Designing a minibinder against a Bacillaceae glutaredoxin

An arginine on a loop is the landmark of this binding site. Its side chain offers a partner both a charged tip for a salt bridge and a hydrocarbon stem to pack against. It belongs to our target, a glutaredoxin from Bacillaceae, which is paired here with a 77-residue minibinder. All structures and binding effects below come from computation, and only experiments could confirm them.

Target sequence: MKPVSEIIIYTNEQCGFCKQQLDWMRKNGIHYTIKDVKNNEEHRSELIKFGARGTPFTIIKTGSEEHKVLGFNKAKLEKLLL

Starting binder: SDRAFVRMMNDIADDVYDNLDSNLDEQRDAFYNYLDLLEEKYVGKNRRLKRIMRRLKRRIKRRLRRVIRRKKAAAAQ

Here is the predicted structure of the unmutated complex.
Amino acid sequence: MKPVSEIIIYTNEQCGFCKQQLDWMRKNGIHYTIKDVKNNEEHRSELIKFGARGTPFTIIKTGSEEHKVLGFNKAKLEKLLL
Amino acid sequence: SDRAFVRMMNDIADDVYDNLDSNLDEQRDAFYNYLDLLEEKYVGKNRRLKRIMRRLKRRIKRRLRRVIRRKKAAAAQ
């Protein structure tokens, strides 16, 4: 498996599952970049342009590949990151 | 236009209904957040579009709840 080079999370920190996902990632020592969609119009427009259907929305980059996870999908994140 | 906005919203909702993943509660809440983002981007402070969006959200959320309920019942069997 190719190593993870970048993890980006489009999030609204006030949403319940966003908070749950970030807490889980912190507990597992996973490093990530947050793109706040509530107070940042550019990040909001990016999310909409991607056609991502909500938050949290996670992009995991491994080499030349991107894996996209809608919502806090713990099983999928474990498979990709742990 | 209003018709273009409504068509866009219905297309997005149909895509969600047809492509729900196994994390149903998380997918529902993710999409509810998305509806708020779409409202901020396309409706803003336009009172007419706010009324349209309110009706659309009510219908979309009702149908999404029905779809999720059906999927949860099938998974429990």

At the start, Ile12, Asp15 and Val16 on the binder's first helix meet that arginine, Arg53. The second helix runs from the target's Phe17 and Phe72, across the loop at Gly54 and Thr55, to the helix bearing Arg44 and Ile48. Each trial alters the running best and is compared with it. Swapped residues always belong to the binder, and the residues they touch belong to the target.

1. The first trial puts asparagine in place of Glu26 and methionine in place of Glu40, both on the second helix. Glu26 rests against the target's Phe17 and Phe72, while Glu40 forms a salt bridge with Arg44. The variant is predicted to bind more tightly and becomes the running best. Asn26 keeps both aromatic neighbours and adds a hydrogen bond to the Phe72 backbone, and Met40 lies against Arg44. The binder's Asn23 shifts its hydrogen bond from the backbone of Leu70 to that of Phe72, and its Tyr34 gains contact with Leu47. Either swap could account for the gain.

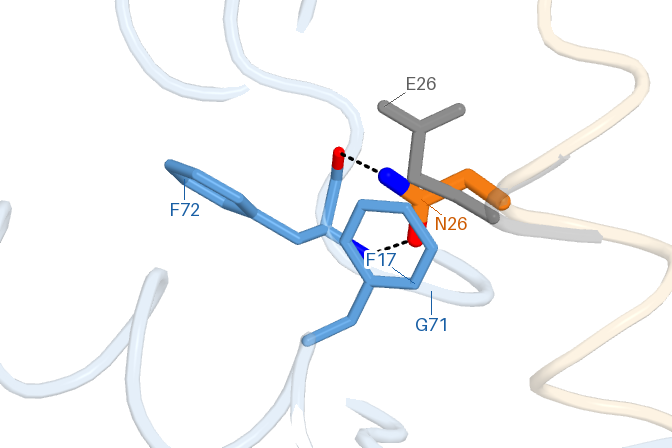
Asparagine (orange) in place of Glu26 (gray), with the target's Phe17, Gly71 and Phe72 in blue. Here and below, any dashes link polar atoms that lie close in one sampled model; the text counts only contacts that most of the models share.

2. Next come lysine in place of Asn26, which bonds to the Phe72 backbone, and glutamate in place of Lys41, which hydrogen-bonds to Ser45 and leans on Ile48. Together they are predicted to destabilize the complex severely, and both are dropped. No reliable bound arrangement emerges. Lost hydrogen bonds at either end of the interface may be responsible.

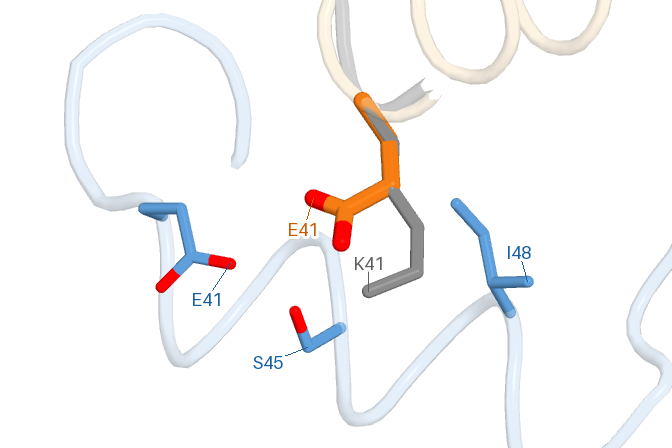
Glutamate in place of Lys41, overlaid on the earlier pose beside target Ser45 and Ile48.

3. Arginine goes in place of Gln27, a second-helix residue that only grazes Leu70. This design is predicted to bind more weakly, so the running best stands. Arg27 contacts Leu70 and Arg53 and bonds to the Arg53 backbone, but the binder's Ala30 loses Leu70 and its Tyr34 loses a hydrogen bond to Arg53. The new contacts may cost more in neighbouring interactions than they supply.

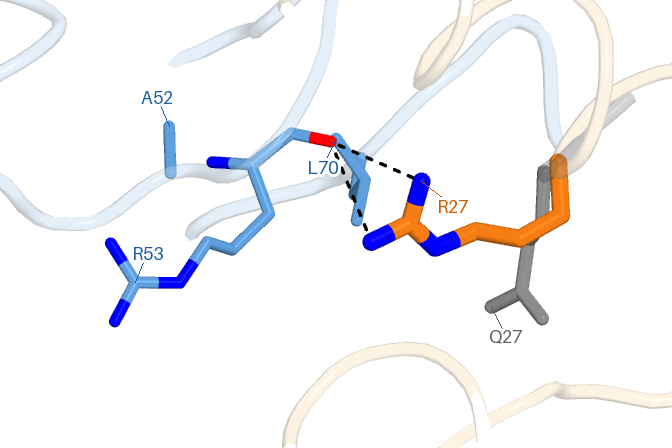
Arginine in place of Gln27, with target Ala52, Arg53 and Leu70.

4. This trial combines threonine in place of Asp25 with isoleucine in place of Tyr34. Asp25 hardly reaches Phe17, whereas Tyr34, in the middle of the interface, contacts Leu47, Ile48, Arg53 and Gly54 and hydrogen-bonds to Arg53. The variant is predicted to bind far more weakly and is set aside. Its position on the target is uncertain. A short, branched side chain probably cannot fill the ring's space, though the swap at 25 may contribute.

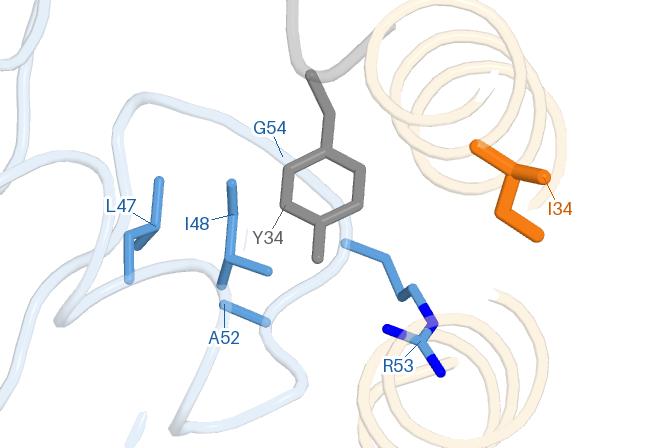
Isoleucine in place of Tyr34, overlaid on the earlier pose with target Leu47, Ile48, Arg53 and Gly54.

5. Consider asparagine in place of Phe31, with isoleucine in place of Leu38. Phe31 brushes Arg53 and Gly54, and Leu38 sits against Ile48. The pair is predicted to destabilize the complex greatly and is not kept. There is no dependable structure to inspect. Phe31 might support the binder's own fold, or the branching of isoleucine might suit this helix less well than leucine does.

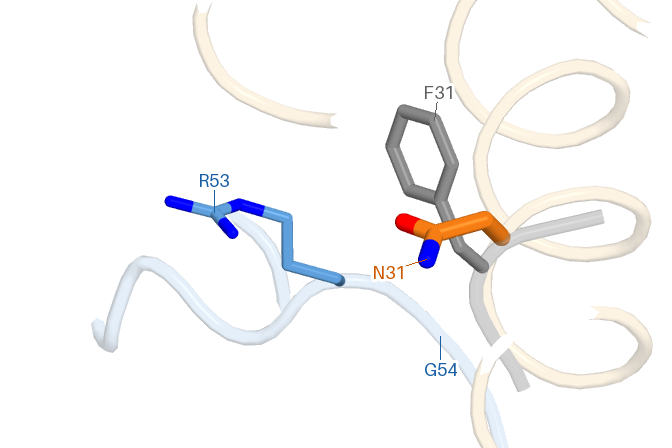
Asparagine in place of Phe31, near target Arg53 and Gly54.

6. Glycine goes in place of Ala30, which lies against Gly54 and Leu70 and shares a backbone-to-backbone hydrogen bond with Thr55. The swap is predicted to stabilize the complex and joins the running best. Gly30 only skims target residues 53 to 55, and the binder loses hydrogen bonds from Asn33 to Thr55 and from Tyr34 to Arg53. These contacts do not explain the gain, although removing the methyl group may relieve crowding against the loop.

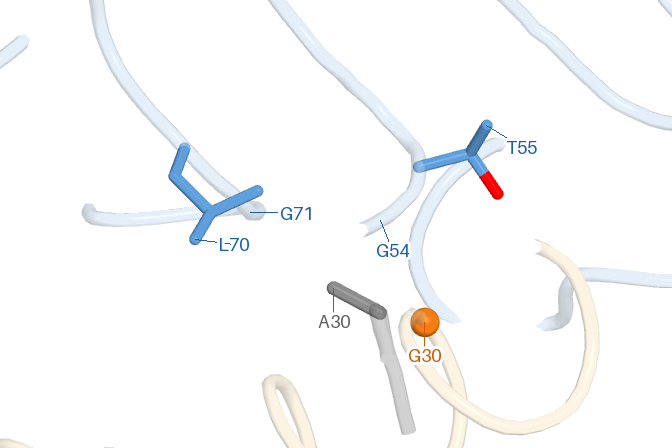
Glycine in place of Ala30, with target Gly54, Thr55, Leu70 and Gly71.

7. Histidine is tried in place of Asn33, which now has only faint contact with Cys15 and Thr55. Predicted binding is essentially unchanged, and asparagine stays. His33 settles against the target's Gln14 and Cys15, a reminder that added contact need not improve a design.

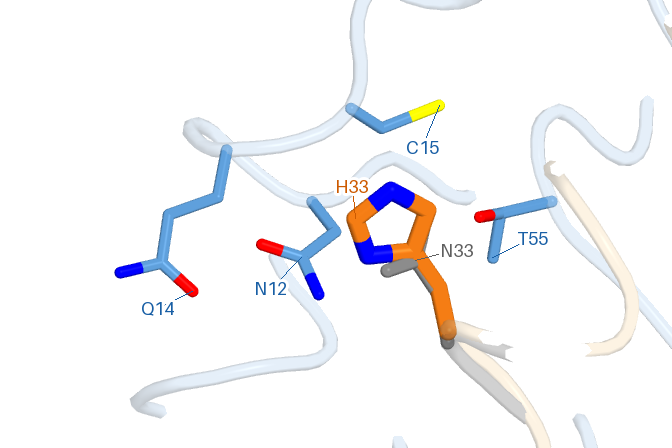
Histidine in place of Asn33, with target Asn12, Gln14, Cys15 and Thr55.

8. On the first helix, phenylalanine goes in place of Ile12, one of the residues flanking Arg53. The result is predicted to bind much more weakly and is discarded. It cannot be placed on the target with confidence, perhaps because the rigid ring is too bulky for the space beside the arginine.

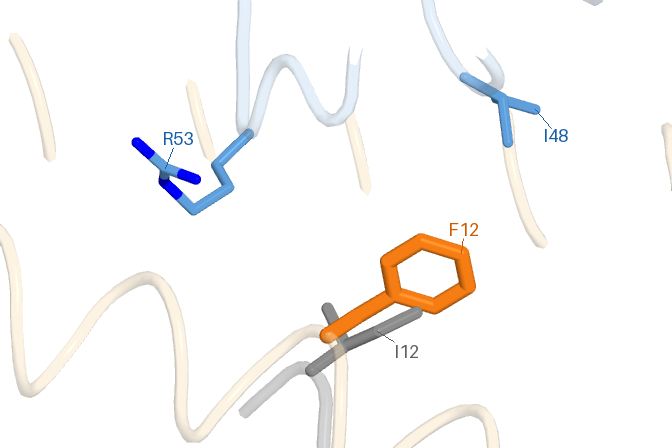
Phenylalanine in place of Ile12, with target Ile48 and Arg53.

9. Tryptophan enters twice, in place of Asp25 at the edge of Phe17 and in place of Tyr34 among Leu47, Ile48, Arg53 and Gly54. These swaps are predicted to destabilize the complex sharply, and neither is retained. No clear binding mode remains. Position 34 may need tyrosine's particular size and shape, but as in trial 4, the change at 25 clouds that inference.

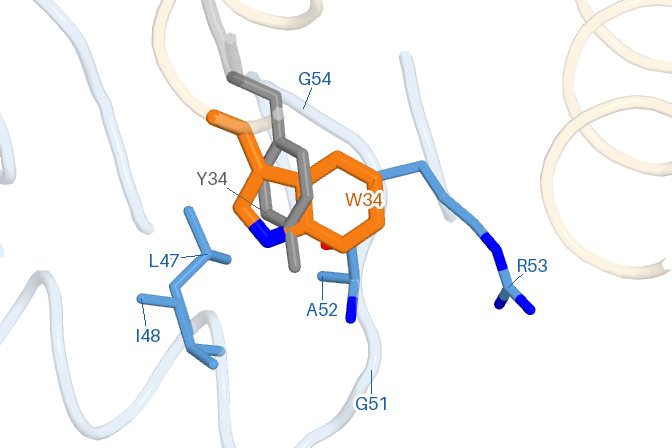
Tryptophan in place of Tyr34, with target Leu47, Ile48 and the loop from Gly51 to Gly54.

10. Aspartate is put in place of Leu37, which reaches from the second helix to the target's Val37 and Arg44. The design is predicted to bind far more weakly, so leucine remains. The modelled complex is too uncertain to show new contacts. Although aspartate could in principle pair with Arg44, losing nonpolar packing and partly burying a charge probably outweigh that attraction.

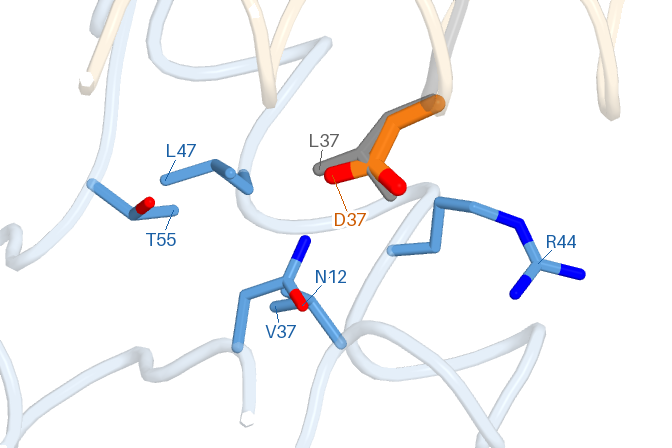
Aspartate in place of Leu37, overlaid on the earlier pose with target Val37, Arg44 and Leu47.

11. Here phenylalanine in place of Ile12 is joined by methionine in place of Tyr42. Ile12 rests on Arg53, and Tyr42 scarcely meets Ile48. Predicted to bind much more weakly, the variant is dropped. It has no well-defined placement. The swap at 12 does comparable damage alone in trial 8, so we learn little about methionine except that it offers no rescue.

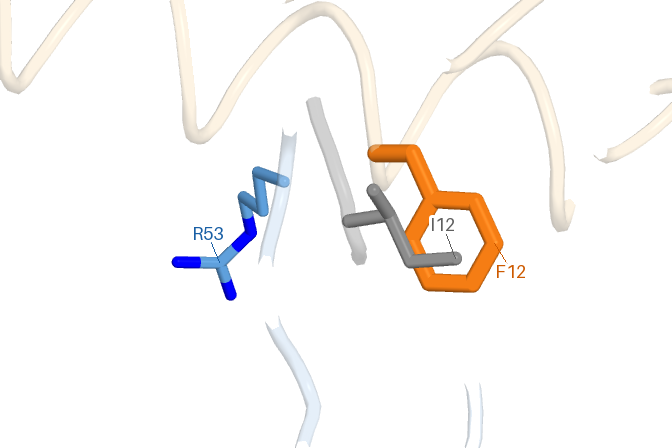
Phenylalanine in place of Ile12, beside target Arg53.

12. Now phenylalanine goes in place of Leu37, the partner of the target's Val37 and Arg44. This is predicted to destabilize the complex severely, leaving the running best as it is. No trustworthy arrangement is found. Read with trial 10, the result suggests that this spot needs leucine's size and shape as well as its nonpolar character.

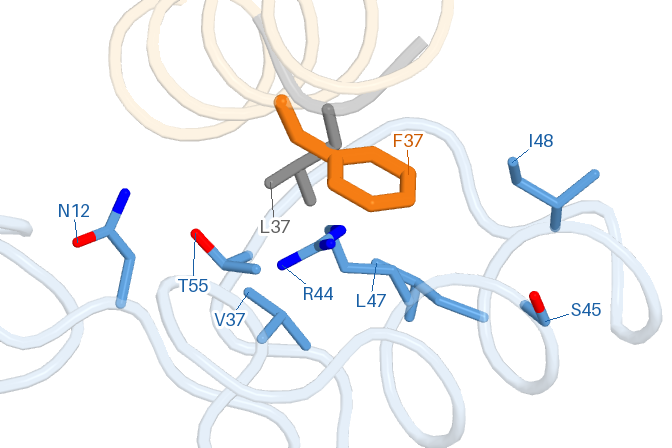
Phenylalanine in place of Leu37, with target Val37, Arg44, Leu47 and Ile48.

13. Leucine is tried in place of Gly30, which lightly touches Arg53, Gly54 and Thr55. The variant is predicted to bind far more weakly, and glycine stays. Its contacts cannot be read reliably, but the order is instructive: glycine is favored over alanine, with leucine far behind. The helix probably passes too close to the target loop to accommodate much of a side chain.

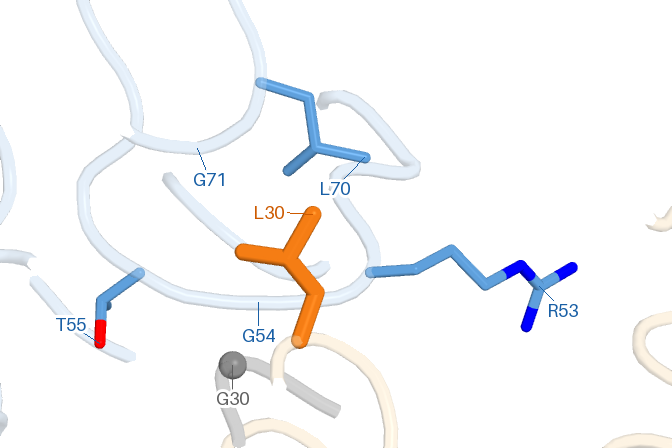
Leucine in place of Gly30, with target Arg53, Gly54, Thr55 and Leu70.

14. Tyrosine goes in place of Asp36, a second-helix residue with no consistent target contact. The swap is predicted to destabilize the complex and is not adopted. Tyr36 merely brushes Lys38, which does not explain the loss. Possibly the aspartate helps through longer-range attraction to the target's positive charges.

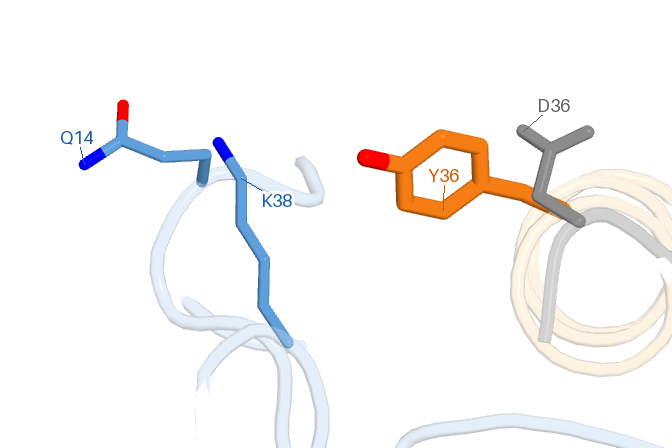
Tyrosine in place of Asp36, with target Gln14 and Lys38.

15. This trial puts leucine in place of Asn26, which nestles against Phe17, Gly71 and Phe72 and bonds to the Phe72 backbone. The design is predicted to bind much more weakly and is set aside. Its bound position is unresolved. Leucine might seem suited to two aromatic neighbours, but its side chain cannot hydrogen-bond, and the exposed backbone here probably prefers a polar partner.

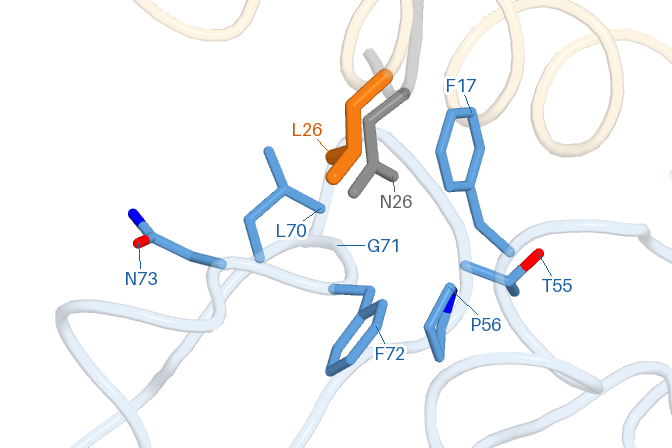
Leucine in place of Asn26, with target Phe17, Gly71, Phe72 and Asn73.

16. Arginine is again put in place of Gln27, which still only grazes Leu70. The variant is predicted to bind more tightly and becomes the running best. Arg27 lies against Leu70 without the Arg53 contacts of trial 3, and the binder's Asn33 regains a hydrogen bond to Thr55. The two trials differ only in having alanine or glycine at binder position 30. Glycine may let the helix sit so that arginine fits without disturbing its neighbours.

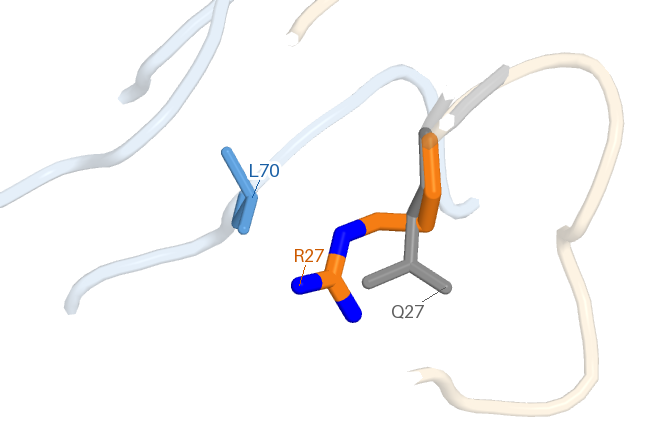
Arginine in place of Gln27, beside target Leu70.

17. Two neighbours change together, with aspartate in place of Leu37 and arginine in place of Leu38. The first leucine touches the target's Val37 and Arg44, and the second covers Ile48. The pair is predicted to destabilize the complex greatly, and both leucines are kept. No credible docked structure results. Charges probably suit this patch poorly, but Asp37 alone is already very costly, so Arg38 cannot be judged separately.

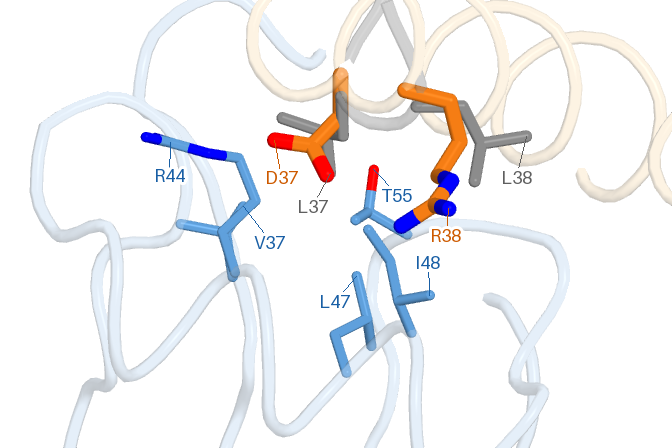
Aspartate in place of Leu37 and arginine in place of Leu38, overlaid on the earlier pose with target Val37, Arg44 and Ile48.

18. Arginine in place of Asn33 accompanies asparagine in place of Tyr34. Asn33 hydrogen-bonds to Thr55, while Tyr34 spans Leu47, Ile48, Arg53 and Gly54. This design is predicted to bind far more weakly and is not carried forward. Its geometry on the target is uncertain. Loss of the ring's packing would agree with trials 4 and 9, though the long arginine could also interfere.

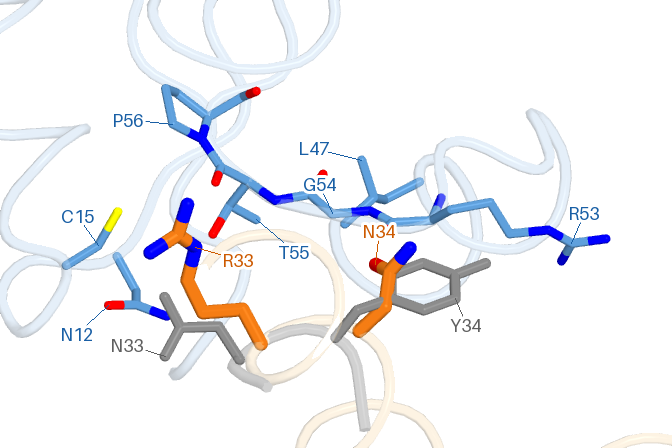
Arginine in place of Asn33 and asparagine in place of Tyr34, overlaid on the earlier pose with target Cys15, Leu47, Arg53 and Thr55.

19. Phenylalanine goes in place of Val16, a first-helix residue resting on Arg53. The swap is predicted to destabilize the complex strongly, and valine stays. Phe16 still contacts Arg53, and the binder's Phe31 now does so too, but its Asn33 loses the hydrogen bond to Thr55. Extra bulk around the arginine may push the second helix out of its preferred position.

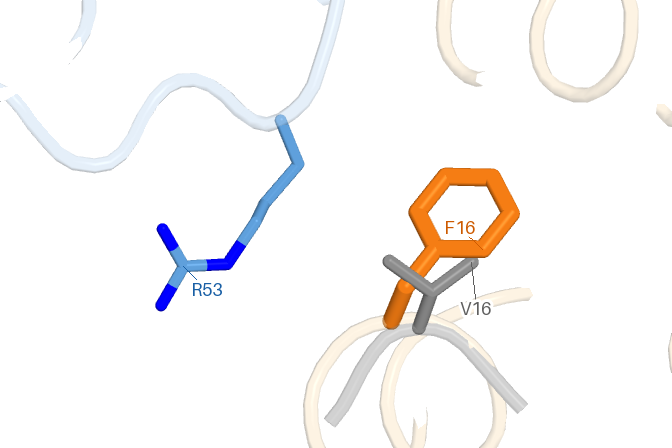
Phenylalanine in place of Val16, beside target Arg53.

The best design overall comes from trial 16 and carries Asn26, Arg27, Gly30 and Met40. It is predicted to bind far more tightly than the starting binder, and its interface is modelled with confidence.

Final binder: SDRAFVRMMNDIADDVYDNLDSNLDNRRDGFYNYLDLLEMKYVGKNRRLKRIMRRLKRRIKRRLRRVIRRKKAAAAQ

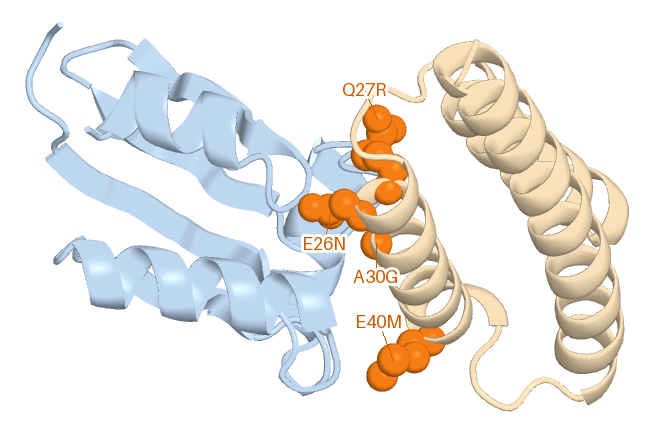
The whole final complex, with the target pale blue, the binder pale orange and the side chains that differ from the start as orange spheres.

What does this target want from a binder? Around its Arg53, the predictions favor modest aliphatic side chains, Ile12 and Val16, alongside a salt bridge from Asp15, which is never varied. Where the second helix crosses the target loop, they favor glycine at 30, whose backbone bonds to that of Thr55 in the final model. Asparagine at 26 suits the target's Phe72 backbone, arginine at 27 helps against Leu70 once Gly30 is present, and position 33 accepts asparagine or histidine.

Toward the target's Val37, Arg44, Leu47 and Ile48, the predictions favor the packing surface formed by the binder's Tyr34, Leu37 and Leu38, bordered by Met40 and Lys41. The case is firmest for Leu37, since the others change only in paired swaps. The predictions argue against bulky rings at 12, 16 and 37, a negative charge at 37, leucine at 26 and a large side chain at 30.